The target is a bacterial protein with an intradiol ring-cleavage dioxygenase domain. Its binding site combines several loops, a stretch of strand and a helix, and the binder is a 64-residue miniprotein.

Target sequence: MCDLTARQAEGPFYPVFDQVDKDNDLIHVRGKRDKAKGQVIYVLGQVLNEQCEPIEGALVEIWQAAESGRYNHPGDSNPAPLDPNFQYWGKDVSDKDGNYSFKTILPGNYPATEEWIRPSHIHYKVQRRGFFELITQLYFKGNPYNESDRILNSLSPQERKGVIVDLLPPLTGMEKDAQHCIFNITLRQVR

Starting binder: MMKEITFKELEEVMSKKTRRETKEMIKQVLHNPNGNYFVIFLIDGKAYVGEYTEEEYEELKRRT

Structure prediction before any mutation:
């Protein structure tokens, strides 16, 4: 049995504009020579049902802040400039073995207010016919703001374990200065 | 970064919105151990956060 991935709120910055580049490589924007600023990470994983069986054809969307902590959303009052080489929003479709992946950068911590800094996190929306839609957030072990984060700490200890991942050295074929992590997503089946 | 919004400011916003619009503004609710609520909004395209007492939060809920 696989534990369901905890639901978390969408937040205010789900993209509000149409975007041509929504592929799973967020560090290269079509027409730009340079890559996004920041630590390159590969996020790998499977989309699974409660029986730990792979789900093919799940649409996985992510959105996140850039290295600066700024979102590409007009409602973000963060004064940092947008990174013109960062895609901010991407999607992938799980394959026959349930695999999905993203190439992105480690987002900056997000100063929600002067008194509340959210840890580095990546927003997820996952959809598949026959399953309830999942909206959640992915976090990274060792971030000093994890322990004080109001959203992450609203989850039970078991739920938190399912959304905090280690950043690991690159796998064969990745850039030598990249990192990777594994984030498996367990969806609830519609009965 | 989000702008802060007091409950008095929020009441002014709500006076100009329908119940449905008020419900749609709410993007996150966190109930703190001290009894207060943090509420995150998207209001007219901008993100806001407010910290409210239980009484203020119940009034917000009544208007959704």
């Amino acid at each position: 049995m696989c534990d369901l991935t905890a639901r978390q709120a969408e937040g205010p910055f789900y993209p509000v504009f149409d975007q041509v580049d929504k592929d799973n490589d967020l560090i290269h924007v079509r027409g730009k020579r340079d890559k996004a600023k920041g630590q390159v990470i590969y996020v790998l994983g499977q989309v699974l049902n409660e029986q730990c069986e792979p789900i093919e054809g799940a649409l996985v969307e992510i959105w996140q802040a850039a290295e600066s902590g700024r979102y590409n959303h007009p409602g973000d009052s963060n004064p940092a400039p947008l990174d013109p080489n960062f895609q901010y929003w991407g999607k992938d479709v799980s394959d026959k073995d349930g695999n999905y992946s993203f190439k992105t950068i480690l987002p900056g911590n997000y100063p929600a207010t002067e008194e509340w800094i959210r840890p580095s996190h990546i927003h997820y929306k996952v959809q598949r016919r026959g399953f309830f839609e999942l909206i959640t957030q992915l976090y990274f072990k060792g971030n000093p703001y994890n322990e004080s984060d109001r959203i992450l700490n609203s989850l039970s200890p078991q739920e938190r374990k399912g959304v905090i991942v280690d950043l690991l050295p690159p796998l064969t074929g990745m850039e030598k200065d990249a990192q990777h992590c594994i984030f498996n997503i367990t969806l609830r089946q519609v009965r | 970064m989000m702008k802060e919004i007091t409950f008095k400011e929020l009441e002014e916003v709500m006076s100009k919105k329908t119940r449905r619009e008020t419900k749609e503004m709410i993007k996150q609710v966190l109930h703190n151990p001290n009894g207060n609520y943090f509420v995150i909004f998207l209001i007219d395209g901008k993100a806001y956060v407010g910290e409210y007492t239980e009484e203020e939060y119940e009034e917000l809920k009544r208007r959704t």

The target's loops supply Gly11, Pro12, Phe13 and His73 through Asn78. Its strand region contributes Ala112 and Trp116, and its helix carries Arg150, Ile151 and Ser154.

Each design mutates the binder and is compared with the best design so far. All structures and outcomes are computed rather than measured, so real binding may differ.

## Design 1: positions 41 and 47

With phenylalanine 41 to serine and alanine 47 to leucine, is binding worse than in the starting design?

Prediction: Yes, it is worse. Ala47 originally nestles against target Pro12 and Phe13, its backbone hydrogen-bonded to Gly75, while Phe41 only grazes Pro12. The variant cannot be placed reliably. Leucine may crowd the site, or serine may undermine the binder's fold. Both mutations are dropped.

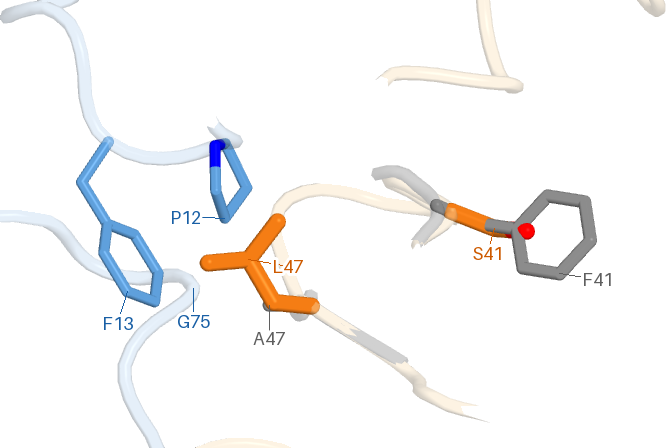
Alanine 47 to leucine and phenylalanine 41 to serine, overlaid on the earlier pose, with old side chains gray, new ones orange, and target Pro12, Phe13 and Gly75 blue. Throughout, dashed lines are the polar contacts of just the one model drawn; the description keeps to bonds found in a majority of the models.

## Design 2: positions 38 and 40

After phenylalanine 38 to leucine and isoleucine 40 to glutamate, does the binder hold the target more or less tightly?

Prediction: More tightly, it seems. Position 38 trades contact with target Arg150 for Trp116, and Glu40 only skims target Pro12 and Trp116, where isoleucine packed. Elsewhere, binder Glu51 gains a salt bridge to target Arg150, and Lys27 a backbone hydrogen bond to target Gly11. These polar links may outweigh the lost packing, though neither mutation can take sole credit. Both carry forward.

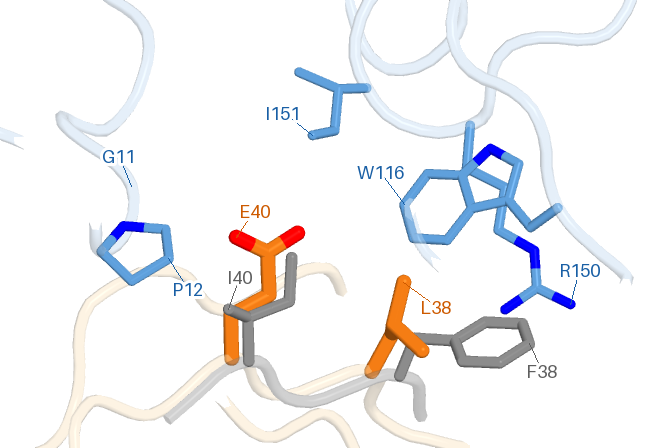
Phenylalanine 38 to leucine and isoleucine 40 to glutamate, with target Pro12, Trp116 and Arg150.

## Design 3: position 27

Does lysine 27 to isoleucine weaken binding?

Prediction: Yes, severely. Lys27 lies against target Gly11 and Pro12 and bonds to Gly11 through its backbone. With isoleucine, no dependable binding arrangement emerges. A side chain that branches close to the backbone may fit this loop less well than flexible lysine, which stays.

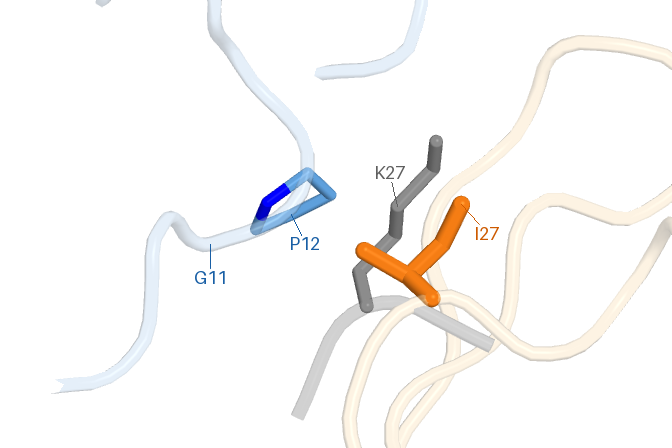
Lysine 27 to isoleucine, beside target Gly11 and Pro12.

## Design 4: position 2

Is the methionine 2 to leucine variant a worse binder than the best design so far?

Prediction: Yes, it is worse. Leucine keeps methionine's packing and backbone hydrogen bond with target Ala112, and even adds contact with Phe13. The contacts therefore don't explain the decline. Met2 remains.

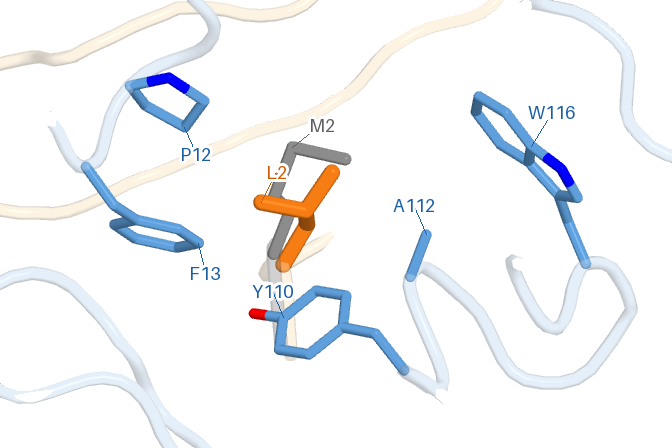
Methionine 2 to leucine, with target Phe13, Tyr110 and Ala112.

## Design 5: positions 28 and 32

After glutamine 28 to glycine and asparagine 32 to leucine, is binding tighter or looser?

Prediction: Tighter, it seems. Glycine gives up most of glutamine's contact with target Ala9 and Ile151, while Leu32 reaches target Arg150 from a previously unengaged position. Binder Met2 and Leu30 also pick up target Pro12 and Ser154, respectively. Leucine plausibly suits arginine's hydrocarbon stem, but removing bulk at 28 could matter too. Both mutations are kept.

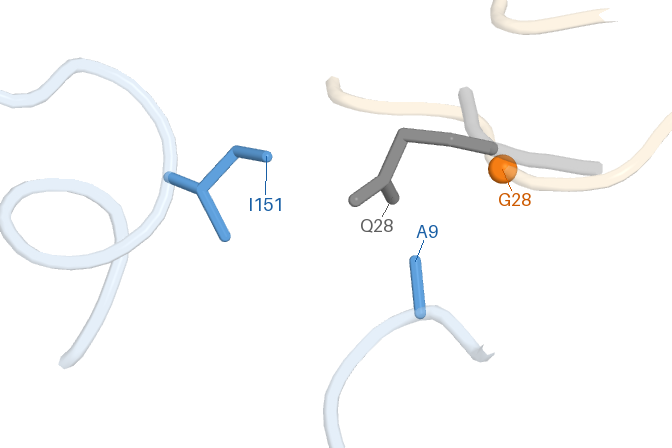
Glutamine 28 to glycine, near target Ala9 and Ile151.

## Design 6: position 2

Does methionine 2 to isoleucine weaken binding?

Prediction: Yes, it does. Isoleucine keeps the links to target Ala112 but exchanges Pro12 for Phe13 and Tyr110, and binder Leu32 loses target Arg150. Both branched replacements fare worse, suggesting that this spot prefers methionine's pliable, unbranched chain. Met2 stays.

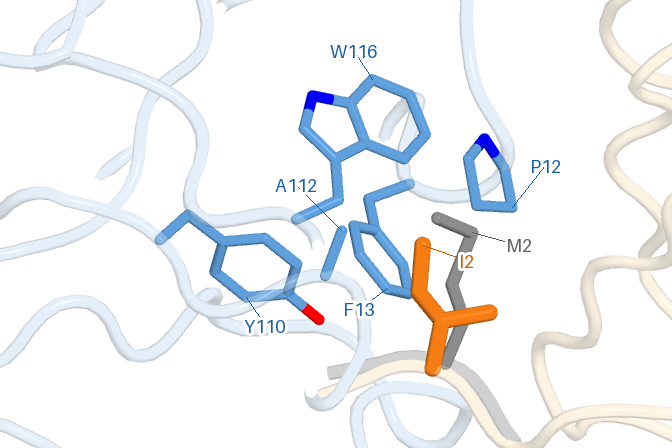
Methionine 2 to isoleucine, among target Pro12, Phe13, Tyr110 and Ala112.

## Design 7: position 63

Is the arginine 63 to tyrosine variant worse at binding than the best design so far?

Prediction: No, it is about equivalent. This position sits in the binder's last helix, where neither side chain makes lasting contact with the target, which probably explains the indifference. The mutation is not kept.

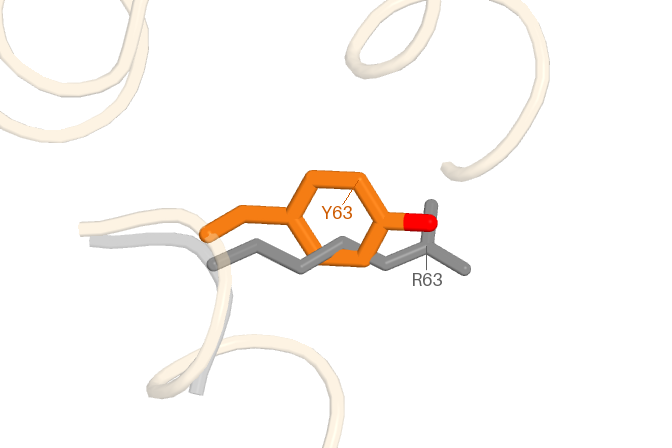
Arginine 63 to tyrosine, with no target residue close enough to draw.

## Design 8: positions 41 and 51

After phenylalanine 41 to valine and glutamate 51 to aspartate, does the binder grip more or less firmly?

Prediction: Far less firmly, it seems. Glu51, on the binder's third strand, forms a salt bridge with target Arg150. Aspartate has the same charge but is one carbon shorter and hardly reaches it. Val41 loses phenylalanine's faint contact with target Pro12, and binder Leu42 stops packing there too. The broken bridge is a likely cause, though shrinking residue 41 may also unsettle the fold. Neither mutation is kept.

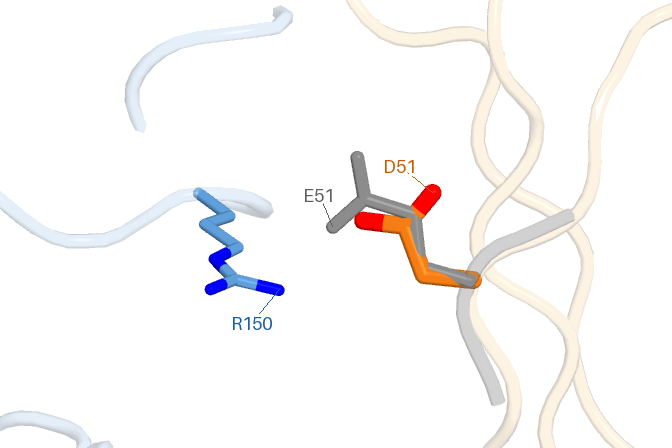
Glutamate 51 to aspartate, with target Arg150.

## Design 9: positions 4 and 40

Do glutamate 4 to histidine and glutamate 40 to leucine weaken binding?

Prediction: No, binding looks unaffected. His4 preserves contact with target Thr113 and adds a hydrogen bond to Glu115. Leu40, like the glutamate before it, only brushes the target, and binder Leu30 loses its packing against target Ser154. The effects may be small or may cancel. Both glutamates stay.

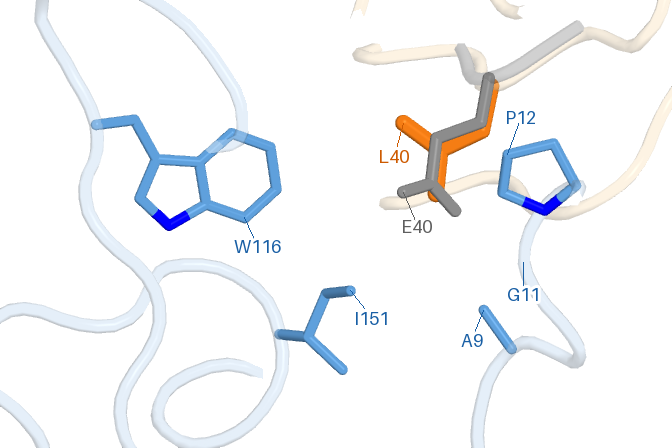
Glutamate 40 to leucine, with target Gly11, Pro12, Trp116 and Ile151.

## Design 10: positions 3 and 42

With lysine 3 to serine and leucine 42 to asparagine, is binding worse than in the best design so far?

Prediction: Yes, far worse. Leu42, on the second strand, rests against the rings of target Pro12 and His73, which polar asparagine scarcely meets. Position 3 loses only a glancing contact with target Ser77. Lost hydrophobic packing at 42 is the likelier cause, although it is not tested alone. Both mutations are discarded.

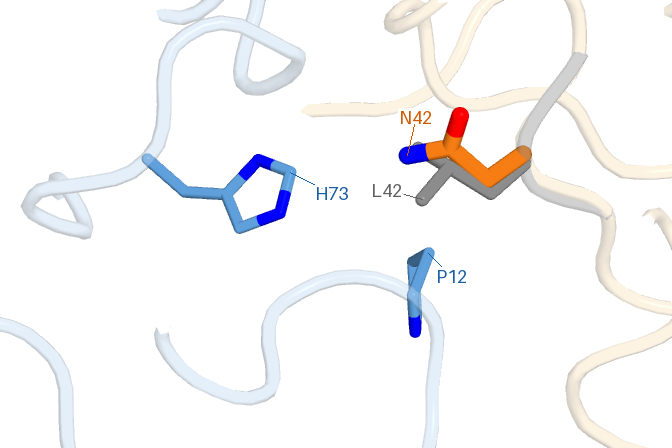
Leucine 42 to asparagine, beside target Pro12 and His73.

## Design 11: positions 3 and 46

After lysine 3 to asparagine and lysine 46 to arginine, is binding stronger or weaker?

Prediction: Apparently neither; it looks unchanged. Both new residues hydrogen-bond to target Ser77, which Lys3 only grazed, while Lys46's bond to the backbone of target Pro74 disappears. Surface hydrogen bonds compete with water, so the net gain may be negligible. The lysines remain.

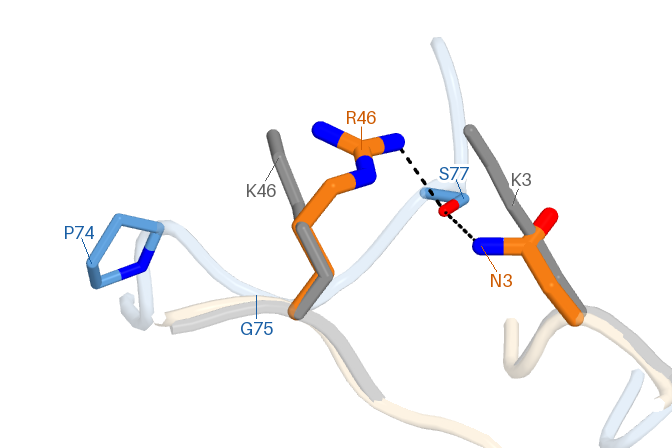
Lysine 3 to asparagine and lysine 46 to arginine, with target Pro74, Gly75 and Ser77.

## Design 12: position 30

Does leucine 30 to threonine weaken binding?

Prediction: No, it strengthens it greatly. Leu30, on the first strand, presses against Arg150, Ile151 and Ser154 of the target's helix. Threonine touches them only lightly, while binder Glu40 now settles against target Pro12. Smaller, more polar and well suited to strands, threonine may let the whole sheet seat better, though contacts alone don't explain so large a gain. This becomes the best design so far.

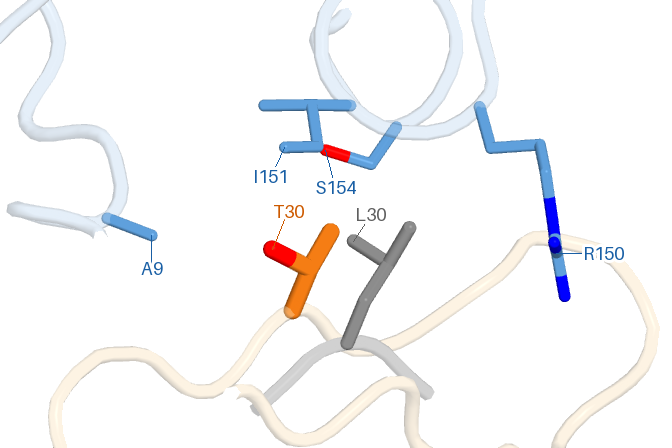
Leucine 30 to threonine, with target Ala9, Arg150, Ile151 and Ser154.

## Design 13: positions 22 and 31

Is a variant with threonine 22 to isoleucine and histidine 31 to lysine worse at binding?

Prediction: No, it is about equivalent. Position 22, in the binder's second helix, has no sustained target contact with either residue, and position 31 just brushes target Ser154 before and after. Both seem peripheral, and neither mutation carries forward.

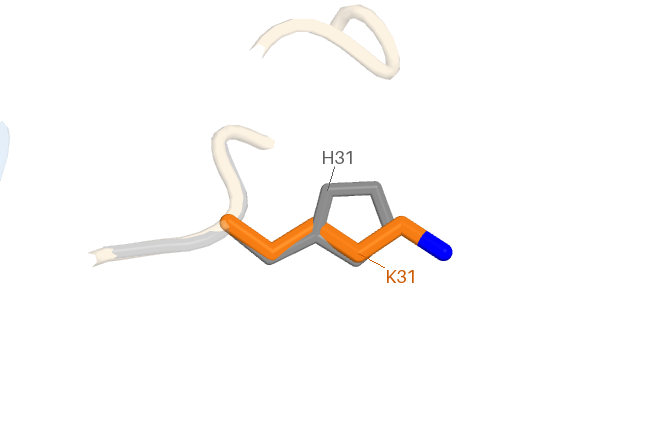
Histidine 31 to lysine, with no target residue near enough to show.

## Design 14: positions 4 and 32

After glutamate 4 to aspartate and leucine 32 to tyrosine, does the binder hold on more or less tightly?

Prediction: Apparently neither. Asp4 still contacts target Thr113 and avoids glutamate's close approach to the like-charged target Glu115. Tyr32 retains leucine's packing against target Arg150, hydrogen-bonds to its backbone and reaches Ser154. These extra contacts bring no clear benefit, perhaps because burying a hydroxyl has its own cost. Glu4 and Leu32 stay.

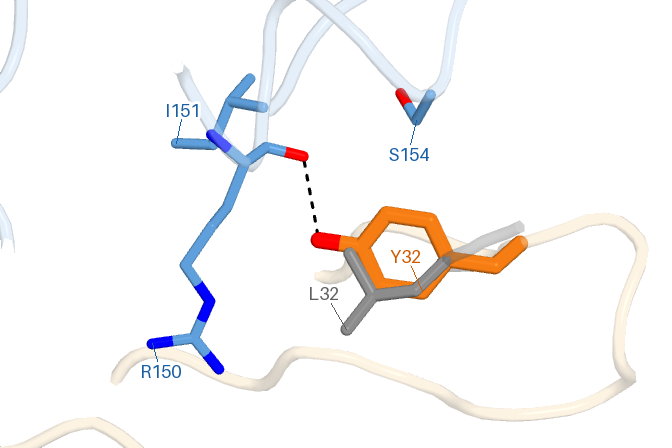
Leucine 32 to tyrosine, with target Arg150, Ile151 and Ser154.

## Design 15: position 4

Does glutamate 4 to glycine weaken binding?

Prediction: No, binding looks unaffected. Removing this loop side chain eliminates both its contact with target Thr113 and its possible repulsion from target Glu115. Together with the histidine and aspartate variants, this suggests a tolerant position. The mutation is not adopted.

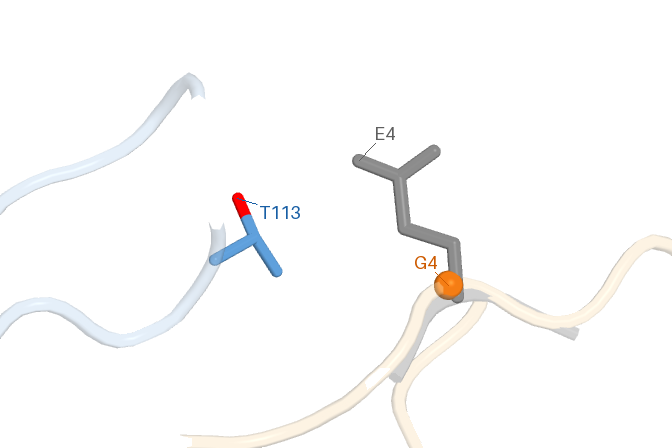
Glutamate 4 to glycine, near target Thr113.

## What the predictions favor

Design 12 is the best overall, predicted to bind far better than the start. It carries glutamine 28 to glycine, leucine 30 to threonine, asparagine 32 to leucine, phenylalanine 38 to leucine and isoleucine 40 to glutamate.

Final binder: MMKEITFKELEEVMSKKTRRETKEMIKGVTHLPNGNYLVEFLIDGKAYVGEYTEEEYEELKRRT

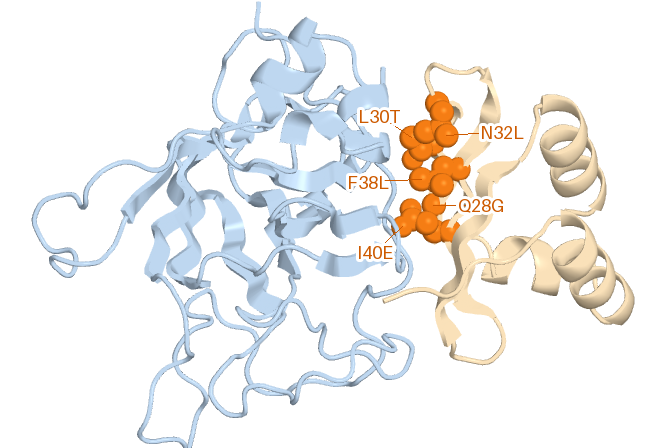
The final complex, with the target pale blue, the binder pale orange and side chains that differ from the start as orange spheres.

The modelled interface rests on backbone hydrogen bonds from binder Met1, Met2, Lys27 and Ala47 to target Ser77, Ala112, Gly11 and Gly75, respectively. Around these, the predictions favor long, unbranched side chains at binder positions 2 and 27. Paired mutations also suggest keeping a small residue at 47, a hydrophobic one at 42 and phenylalanine at 41.

At the target's helix, the predictions favor threonine over leucine at binder position 30, the largest gain from a single mutation. The best design surrounds target Arg150 with leucines at 32 and 38 and a glutamate at 51 long enough for a salt bridge. Binder positions 4, 22, 31 and 63 look tolerant.

For predicted binding, avoid branching at 2 or 27, and be wary of bulk at 30 or 47, a polar residue at 42 and a shorter acid at 51.